Walking a nanobody across a lysine-rich surface of a spore coat protein

The target is an inner spore coat protein from Priestia, and the sequence shown may be only one domain of it. The binder is a nanobody, which meets its target mainly through three loops, CDR1, CDR2 and CDR3. The structures and outcomes below were all computed, not measured; they are likely, but remain unverified.

Target sequence: MKPFAPLSYYWPSYYMPHPYTYRVPNLPEADIATFQQSLKVIPSTMQSATIFIQRANASPNLIKKIKAAAQESKMNEVKKLILSTGVKTKIDVFYTPDYIKITFIHPDNQFDCCHVSLNIKW

Starting binder sequence: QVQLQESGGGLVQAGGSLRLSCAASGSGFSLYTVGWYRQAPGKQRELVAVISAGGTDYADSVKGRFTISRDNAKNTVYLQMDSLRPEDTAVYYCNALIVDGDLYEYWGQGTQVTVSS

In silico complex, binder last:
Amino acid sequence: MKPFAPLSYYWPSYYMPHPYTYRVPNLPEADIATFQQSLKVIPSTMQSATIFIQRANASPNLIKKIKAAAQESKMNEVKKLILSTGVKTKIDVFYTPDYIKITFIHPDNQFDCCHVSLNIKW
Amino acid sequence: QVQLQESGGGLVQAGGSLRLSCAASGSGFSLYTVGWYRQAPGKQRELVAVISAGGTDYADSVKGRFTISRDNAKNTVYLQMDSLRPEDTAVYYCNALIVDGDLYEYWGQGTQVTVSS
């Protein structure tokens, strides 16, 4: 019976002629560089969501036009109306008769990250 | 308030290119979302390209062929139209929109684009 290379935290027991030591494999230290960079850029998408919410709350006519354009299946008009609130990020839009999902997307071509989505019952 | 003037339309053979311009008078034009619309005879007006603070977007029918751009120093938005097809024949309109407590929307008079086979 040979000592071992542990494969996972759920390795089966194995027989040893001596008292044996079972070791949980040492995992590499977590690399957090991408997570840190993502956290630095997320505020821009949060800011866009806030801009949209503030302008939409101040403009009932905008909200009416957005829903009307969606009812007519005019996705490009829906996007244009949302963008006209002054948001500085790219957006993606999905909707059903019951809700709209607006995703604000950081536009950095060198670091493709980070979304904030609003799911809004309408 | 914004006044818009389109130019650059004309007759071109299929496969050709045109550049439309939408020149604006008025301050703050860089804050507006600007769209190019087109309307062919007997059809509804459709949005083909948008430029905003968040970037650009395009109708699927023109992606890869049309490019919208903005020159803030000249208060002008351009539509570069490449690989033109007869179905691109339409009157092209510039539209500027901003939401700031109310909707402020302005239209140009339009410029004709005709693509012959």

Residues are numbered sequentially along each chain. The site posed a mixed chemical problem. Target lysines K65, K79, K80 and K88 carry positive charge on long, flexible chains, while L62 and L83 offer small greasy patches beside the polar S59, N61, N76 and S84. A binder had to answer both characters at once. In the starting model, binder D57 and E105 formed salt bridges with K79 and K80, and V99 and L103 covered L62. Each step below changed the template, meaning the best design so far, and a change was carried forward only if it came out ahead.

The first step made A53S/G54Y/L103E, two neighbors in CDR2 and one residue in CDR3. Predicted binding was greatly reduced, and the template stood. Before the change, binder A53 packed against target K88, G54 shared a backbone hydrogen bond with V87, and L103 covered L62 and K65. The variant's pose was too uncertain to read new contacts. Placing a charged glutamate near greasy L62 may have hurt, but the three substitutions were not separated.

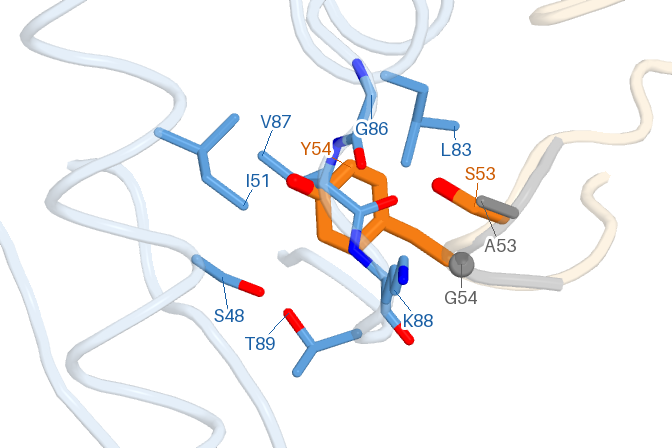
A53S and G54Y near target residues S48, I51, L83, G86, V87, K88 and T89, with the old side chains in gray, the new ones in orange and the target in blue, the variant laid onto the earlier pose. Only one of the repeated predictions is pictured each time, with dashes for its possible hydrogen bonds; the discussion ignores those that don't recur across predictions.

The next step tried G54E/D57Y in CDR2 with V99Q in CDR3. It was computed to be strongly unfavorable and was dropped. D57 had paired with target K79, and V99 had packed on L62, S84 and T85 while its backbone bonded to R55 and S84. No reliable pose emerged. One plausible cost is the loss of the negative charge facing K79, though any of the three could have contributed.

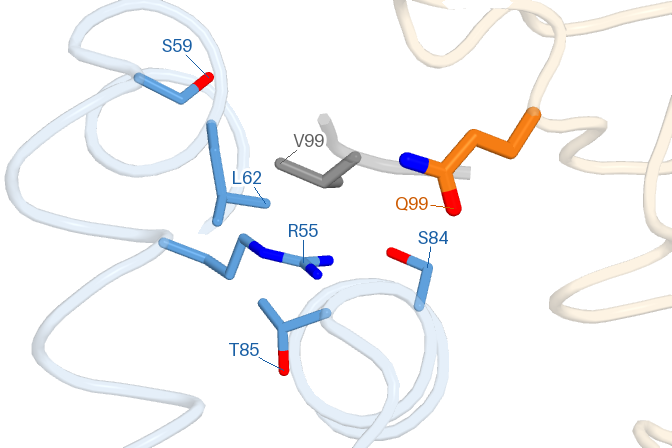
V99Q near target residues R55, S59, L62, S84 and T85, with the variant laid onto the earlier pose.

Y58E/V99I/D102I followed, one substitution in CDR2 and two in CDR3. This set fell far behind in the prediction, leaving the template unchanged. Y58 had only grazed target N76 and D102 had only grazed S59, whereas V99 was a central contact on L62, S84 and T85. Again the model could not place the variant with confidence. Isoleucine is as greasy as valine, so polarity cannot explain that substitution, and the contacts do not show which change mattered.

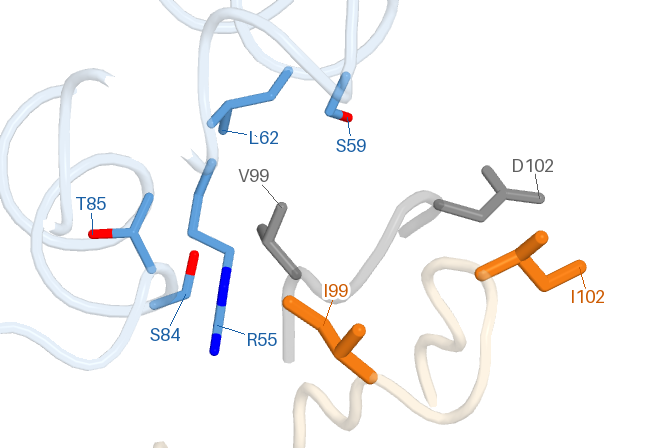
V99I and D102I near target residues R55, S59, L62, S84 and T85, with the variant laid onto the earlier pose.

V50T/G54Y/Y58L changed three CDR2 positions together. Predicted binding was improved, so all three entered the template. T50 still packed on target K80, as V50 had. Y54 kept the backbone bond to V87 and added packing on K88, T89 and K90, while L58 lost its predecessor's light touch on N76. Elsewhere, the D57 salt bridge with K79 disappeared and the L103 backbone gained a bond to S59. The larger aromatic side chain at 54 may have helped by covering more of the target, but the gain belongs to the set.

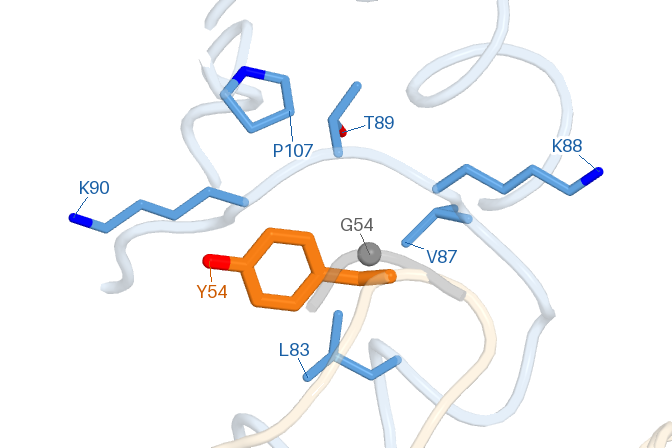
G54Y near target residues L83, V87, K88, T89, K90 and P107.

T33V/Y54G/L97F then altered one residue in each CDR. Predicted binding was essentially unchanged, so the template was kept. V33 packed on target K80 and L83 as well as S84, which T33 had already touched. G54 gave up the tyrosine's packing and kept only a backbone bond, now to K90. F97 exchanged K80 for L81 while staying on S84. Gains and losses may have offset one another.

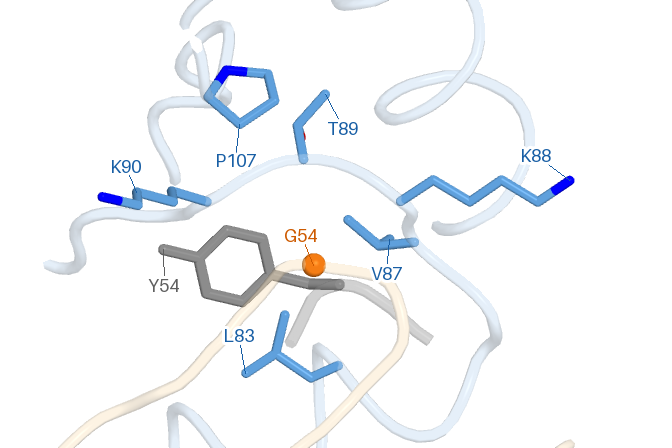
Y54G near target residues L83, V87, K88, T89, K90 and P107.

S52A was a single substitution in CDR2. It came out ahead in the prediction and joined the template. S52 had merely brushed target L83, whereas A52 packed on it. D57 also regained its salt bridge with K79 and added a hydrogen bond to N76, although Y54 now packed on K88 alone. Removing a polar hydroxyl beside a greasy leucine probably suited this spot.

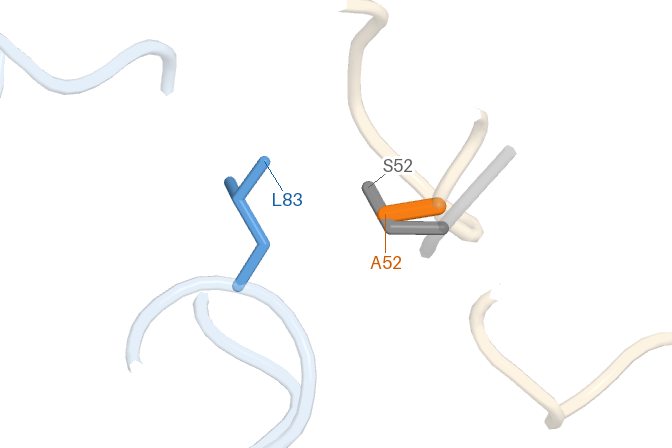
S52A near target residue L83.

The following step paired T33S in CDR1 with D57R in CDR2. It was predicted to impair binding severely, and the template was retained. T33 had packed on target S84, and D57 had held K79 and N76. The variant gave no trustworthy pose. Arginine would put positive charge opposite K79, so repulsion is a likely contributor, although T33S was not tested apart from it.

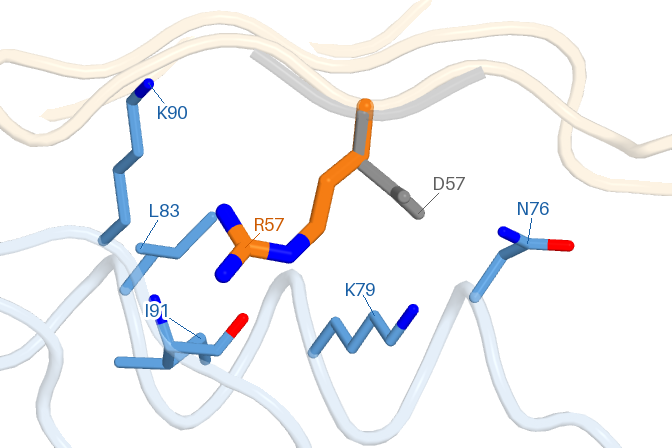
D57R near target residues N76, K79, L83, K90 and I91, with the variant laid onto the earlier pose.

T50V/Y54S/L58Y revisited the three CDR2 positions changed earlier. Computed binding dropped sharply, and none of the set was kept. The binder moved to a different pose, in which V50 packed on target F94, S54 bonded to D92, and Y58 grazed F94 and Y99. T50's contact with K80 and Y54's with K88 were gone. Because the whole pose shifted, the result cannot be assigned to any one side chain.

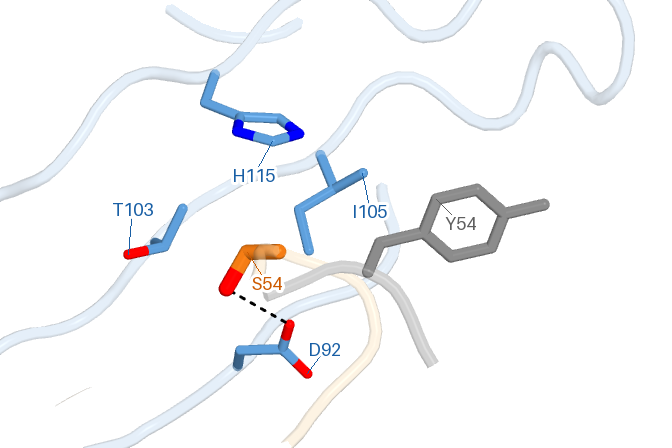
Y54S near target residues D92, T103, I105 and H115, with the old binder laid onto the new pose.

Y54R/L97P/L103F touched CDR2 once and CDR3 twice. The combination was computed to be highly unfavorable, so the template did not change. Y54 had packed on target K88, L97 on S84, and L103 on N61, L62 and K65. No clear pose resulted. Arginine beside K88 sets like charge against like, which may have contributed, but the set does not isolate it.

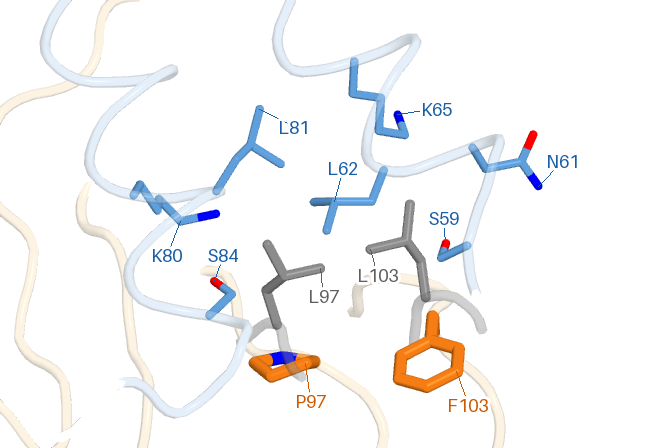
L97P and L103F near target residues S59, N61, L62, K65, K80, L81 and S84, with the variant laid onto the earlier pose.

D102Y was tested alone in CDR3. Predicted binding was greatly reduced, and D102 stayed. The aspartate had made only light contact with target S59 and N61, and the tyrosine variant had no dependable pose. Tyrosine is much bulkier and lacks the negative charge, and either difference might matter beside these small polar residues.

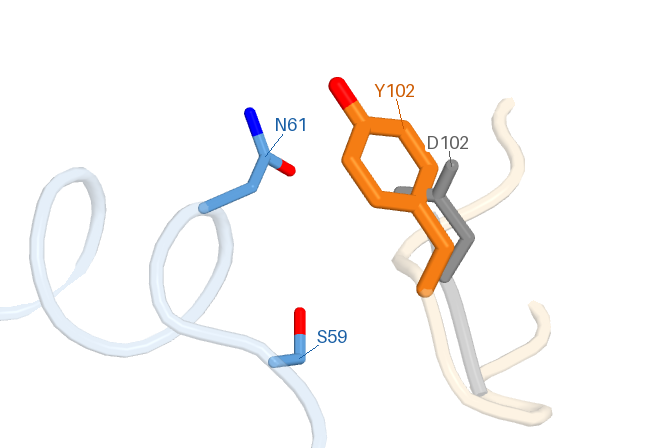
D102Y near target residues S59 and N61.

D57S, also made alone, tested the CDR2 aspartate directly. It came out far behind in the prediction, so D57 remained. The hydrogen bond to target N76 and the salt bridge with K79 both vanished, and S57 made no lasting contact. L97 gained packing on K80, while L103 lost N61. Serine has no charge to offer a lysine, which probably accounts for much of the loss.

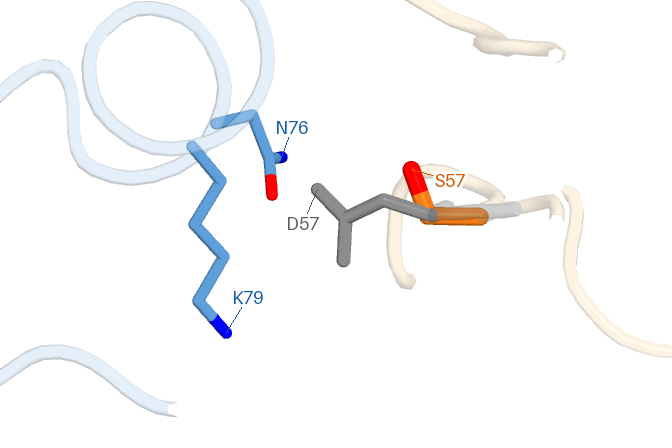
D57S near target residues N76 and K79.

D57E/L97T/I98F combined one CDR2 substitution with two in CDR3. Predicted binding again fell steeply, and the template held. D57 had bonded to target N76 and K79, L97 had packed on S84, and I98 had barely met S84. The variant could not be placed confidently. Glutamate keeps the negative charge, so charge loss cannot be the explanation here, and the culprit remains unknown.

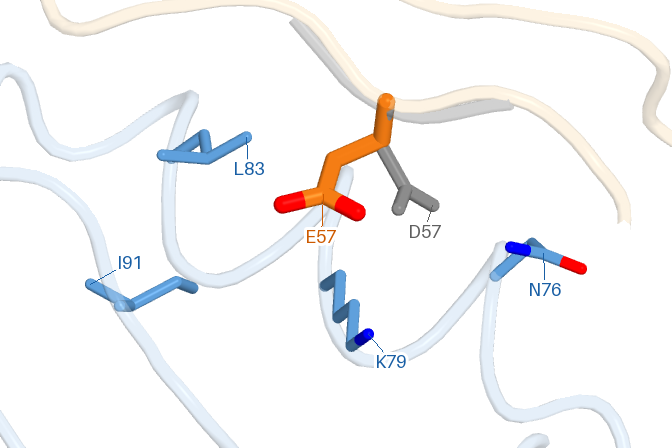
D57E near target residues N76, K79, L83 and I91, with the variant laid onto the earlier pose.

D100A/E105D changed two acidic positions in CDR3. The pair was predicted to impair binding and was not carried forward. Residue 100 made no steady contact before or after. E105, which by now only skimmed target K80, lost even that as aspartate. The shorter acid may reach the lysine less well, though the two substitutions were not separated.

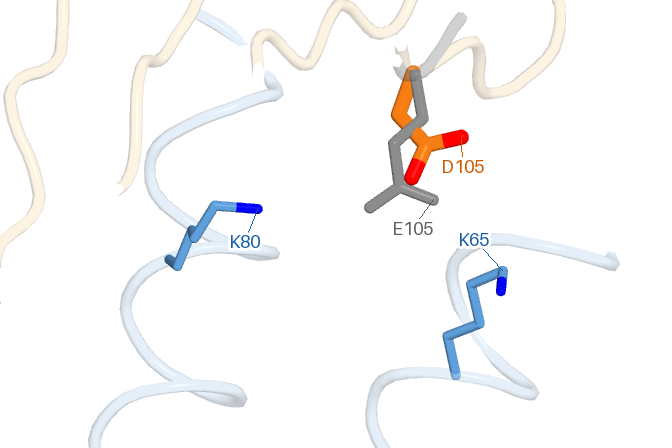
E105D near target residues K65 and K80.

Y54N/D57N/E105L came next, with two substitutions in CDR2 and one in CDR3. It was computed to be strongly unfavorable, and the template stood. Y54 had packed on target K88, D57 had engaged N76 and K79, and E105 had grazed K80. No convincing pose was found. Two negative charges were removed near lysines, a reasonable but unproven source of the loss.

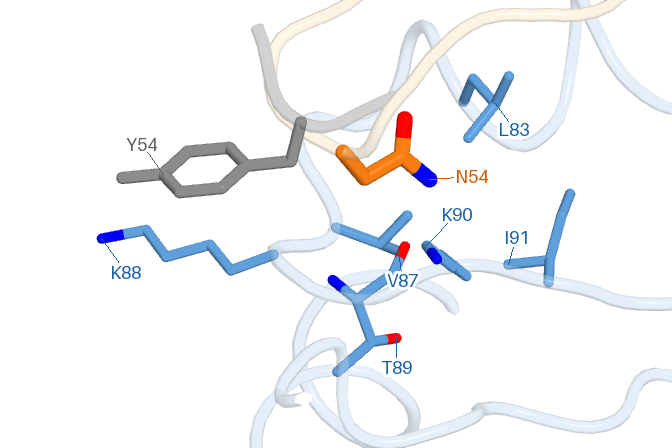
Y54N near target residues L83, V87, K88, T89, K90 and I91, with the variant laid onto the earlier pose.

L97V/L103V trimmed two CDR3 leucines to valine. Predicted binding was improved, and both valines entered the template. V97 still packed on target S84, and V103 still covered L62 and K65, though it lost N61. The contacts do not explain the gain; they show only that the smaller greasy side chains kept most of the packing.

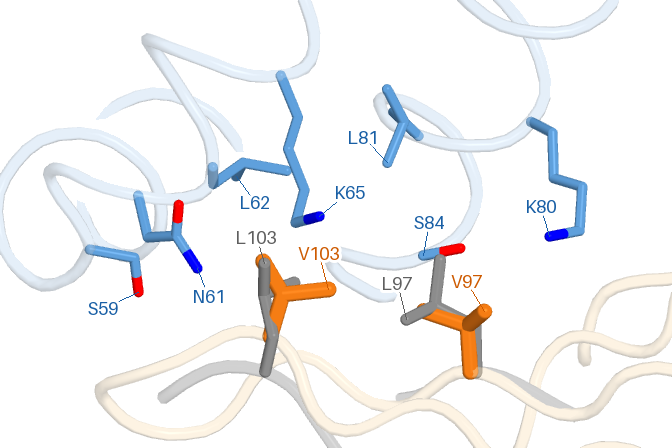
L97V and L103V near target residues S59, N61, L62, K65, K80, L81 and S84.

T50V returned a single CDR2 position to its original residue. It came out behind in the prediction, so T50 was kept. V50 still packed on target K80, but A52 lost L83, and D57 lost both N76 and K79. Valine is close to threonine in size but lacks its hydroxyl, so that polar group may help here.

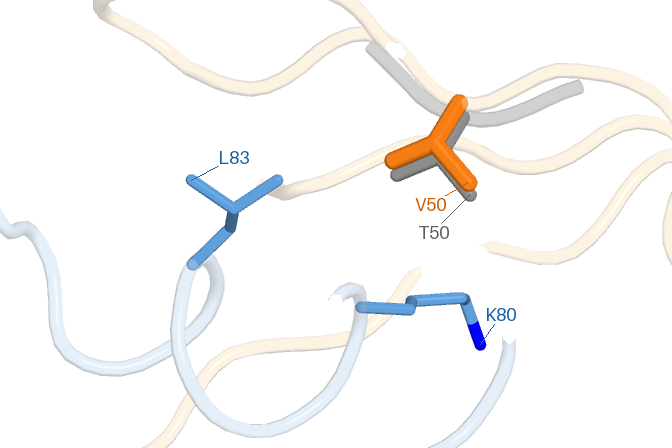
T50V near target residues K80 and L83.

Y54E/D57Q was a paired substitution in CDR2. Predicted binding was reduced, and the template was left alone. E54 packed on target K88 and T89, slightly more than Y54 had. Q57 packed on K79 but made neither the salt bridge nor the bond to N76. Losing the charge at 57 is the likelier cost, although the pair was not split.

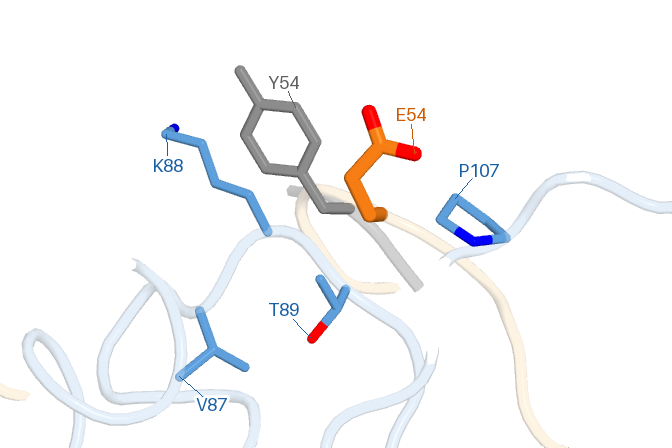
Y54E near target residues V87, K88, T89 and P107.

T50A examined the same CDR2 threonine with a smaller side chain. It was predicted to impair binding severely, and T50 remained. A50 still packed on target K80, so the contacts do not explain the size of the drop. Like valine, alanine lacks the hydroxyl, which fits the earlier inference without proving it.

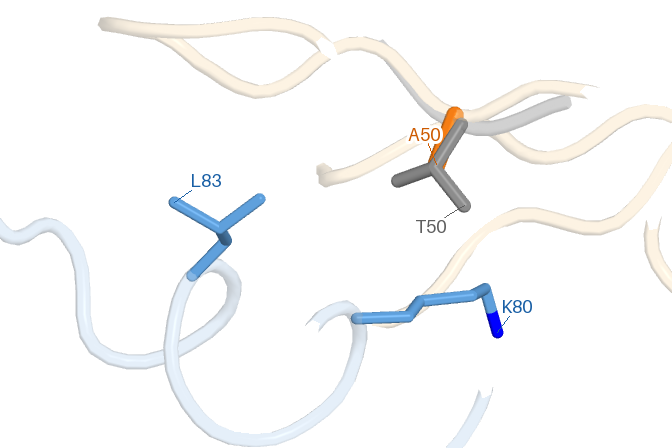
T50A near target residues K80 and L83.

The overall best was therefore the template carrying V50T, S52A, G54Y, Y58L, L97V and L103V, which came out far ahead of the starting design in the prediction.

Final binder sequence: QVQLQESGGGLVQAGGSLRLSCAASGSGFSLYTVGWYRQAPGKQRELVATIAAYGTDLADSVKGRFTISRDNAKNTVYLQMDSLRPEDTAVYYCNAVIVDGDVYEYWGQGTQVTVSS

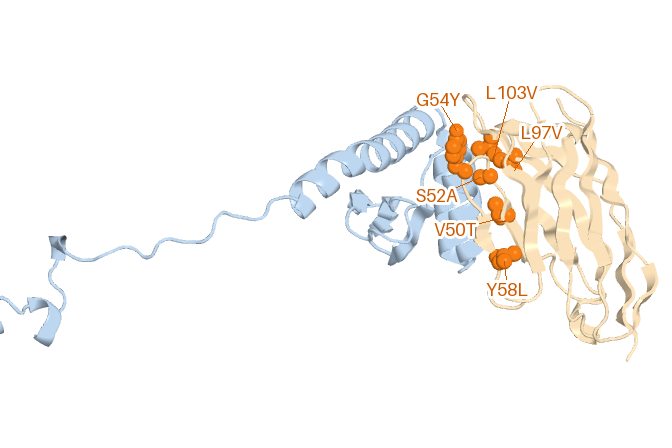
The whole final complex, with the target in pale blue, the binder in pale orange and the side chains that differ from the start as orange spheres.

For this target, the predictions favor a binder that sets negative charge against the lysines and small greasy side chains against the leucines. The clearest lessons come from single substitutions. Position 57 favored aspartate, facing K79 and N76: serine did much worse, and no other replacement succeeded in combination, not even glutamate. Position 52 favored alanine over serine against L83. Position 50 favored threonine over valine or alanine beside K80, and position 102 favored aspartate over tyrosine near N61.

Other lessons are softer because changes came together. Valines at 97 and 103 suited S84 and the L62 and K65 patch, while sets placing glutamate or phenylalanine at 103 failed. V99 is best kept, since sets with glutamine or isoleucine there fell far behind. Tyrosine at 54 packs on K88, but its own value is unsettled, because a set restoring glycine made no difference. E105 also seems worth keeping near K80. Y37, L47 and N95 contact the lysine-rich helix too, but were never varied. Above all, the predictions advise against removing the negative charge at 57 or placing positive charge near these lysines.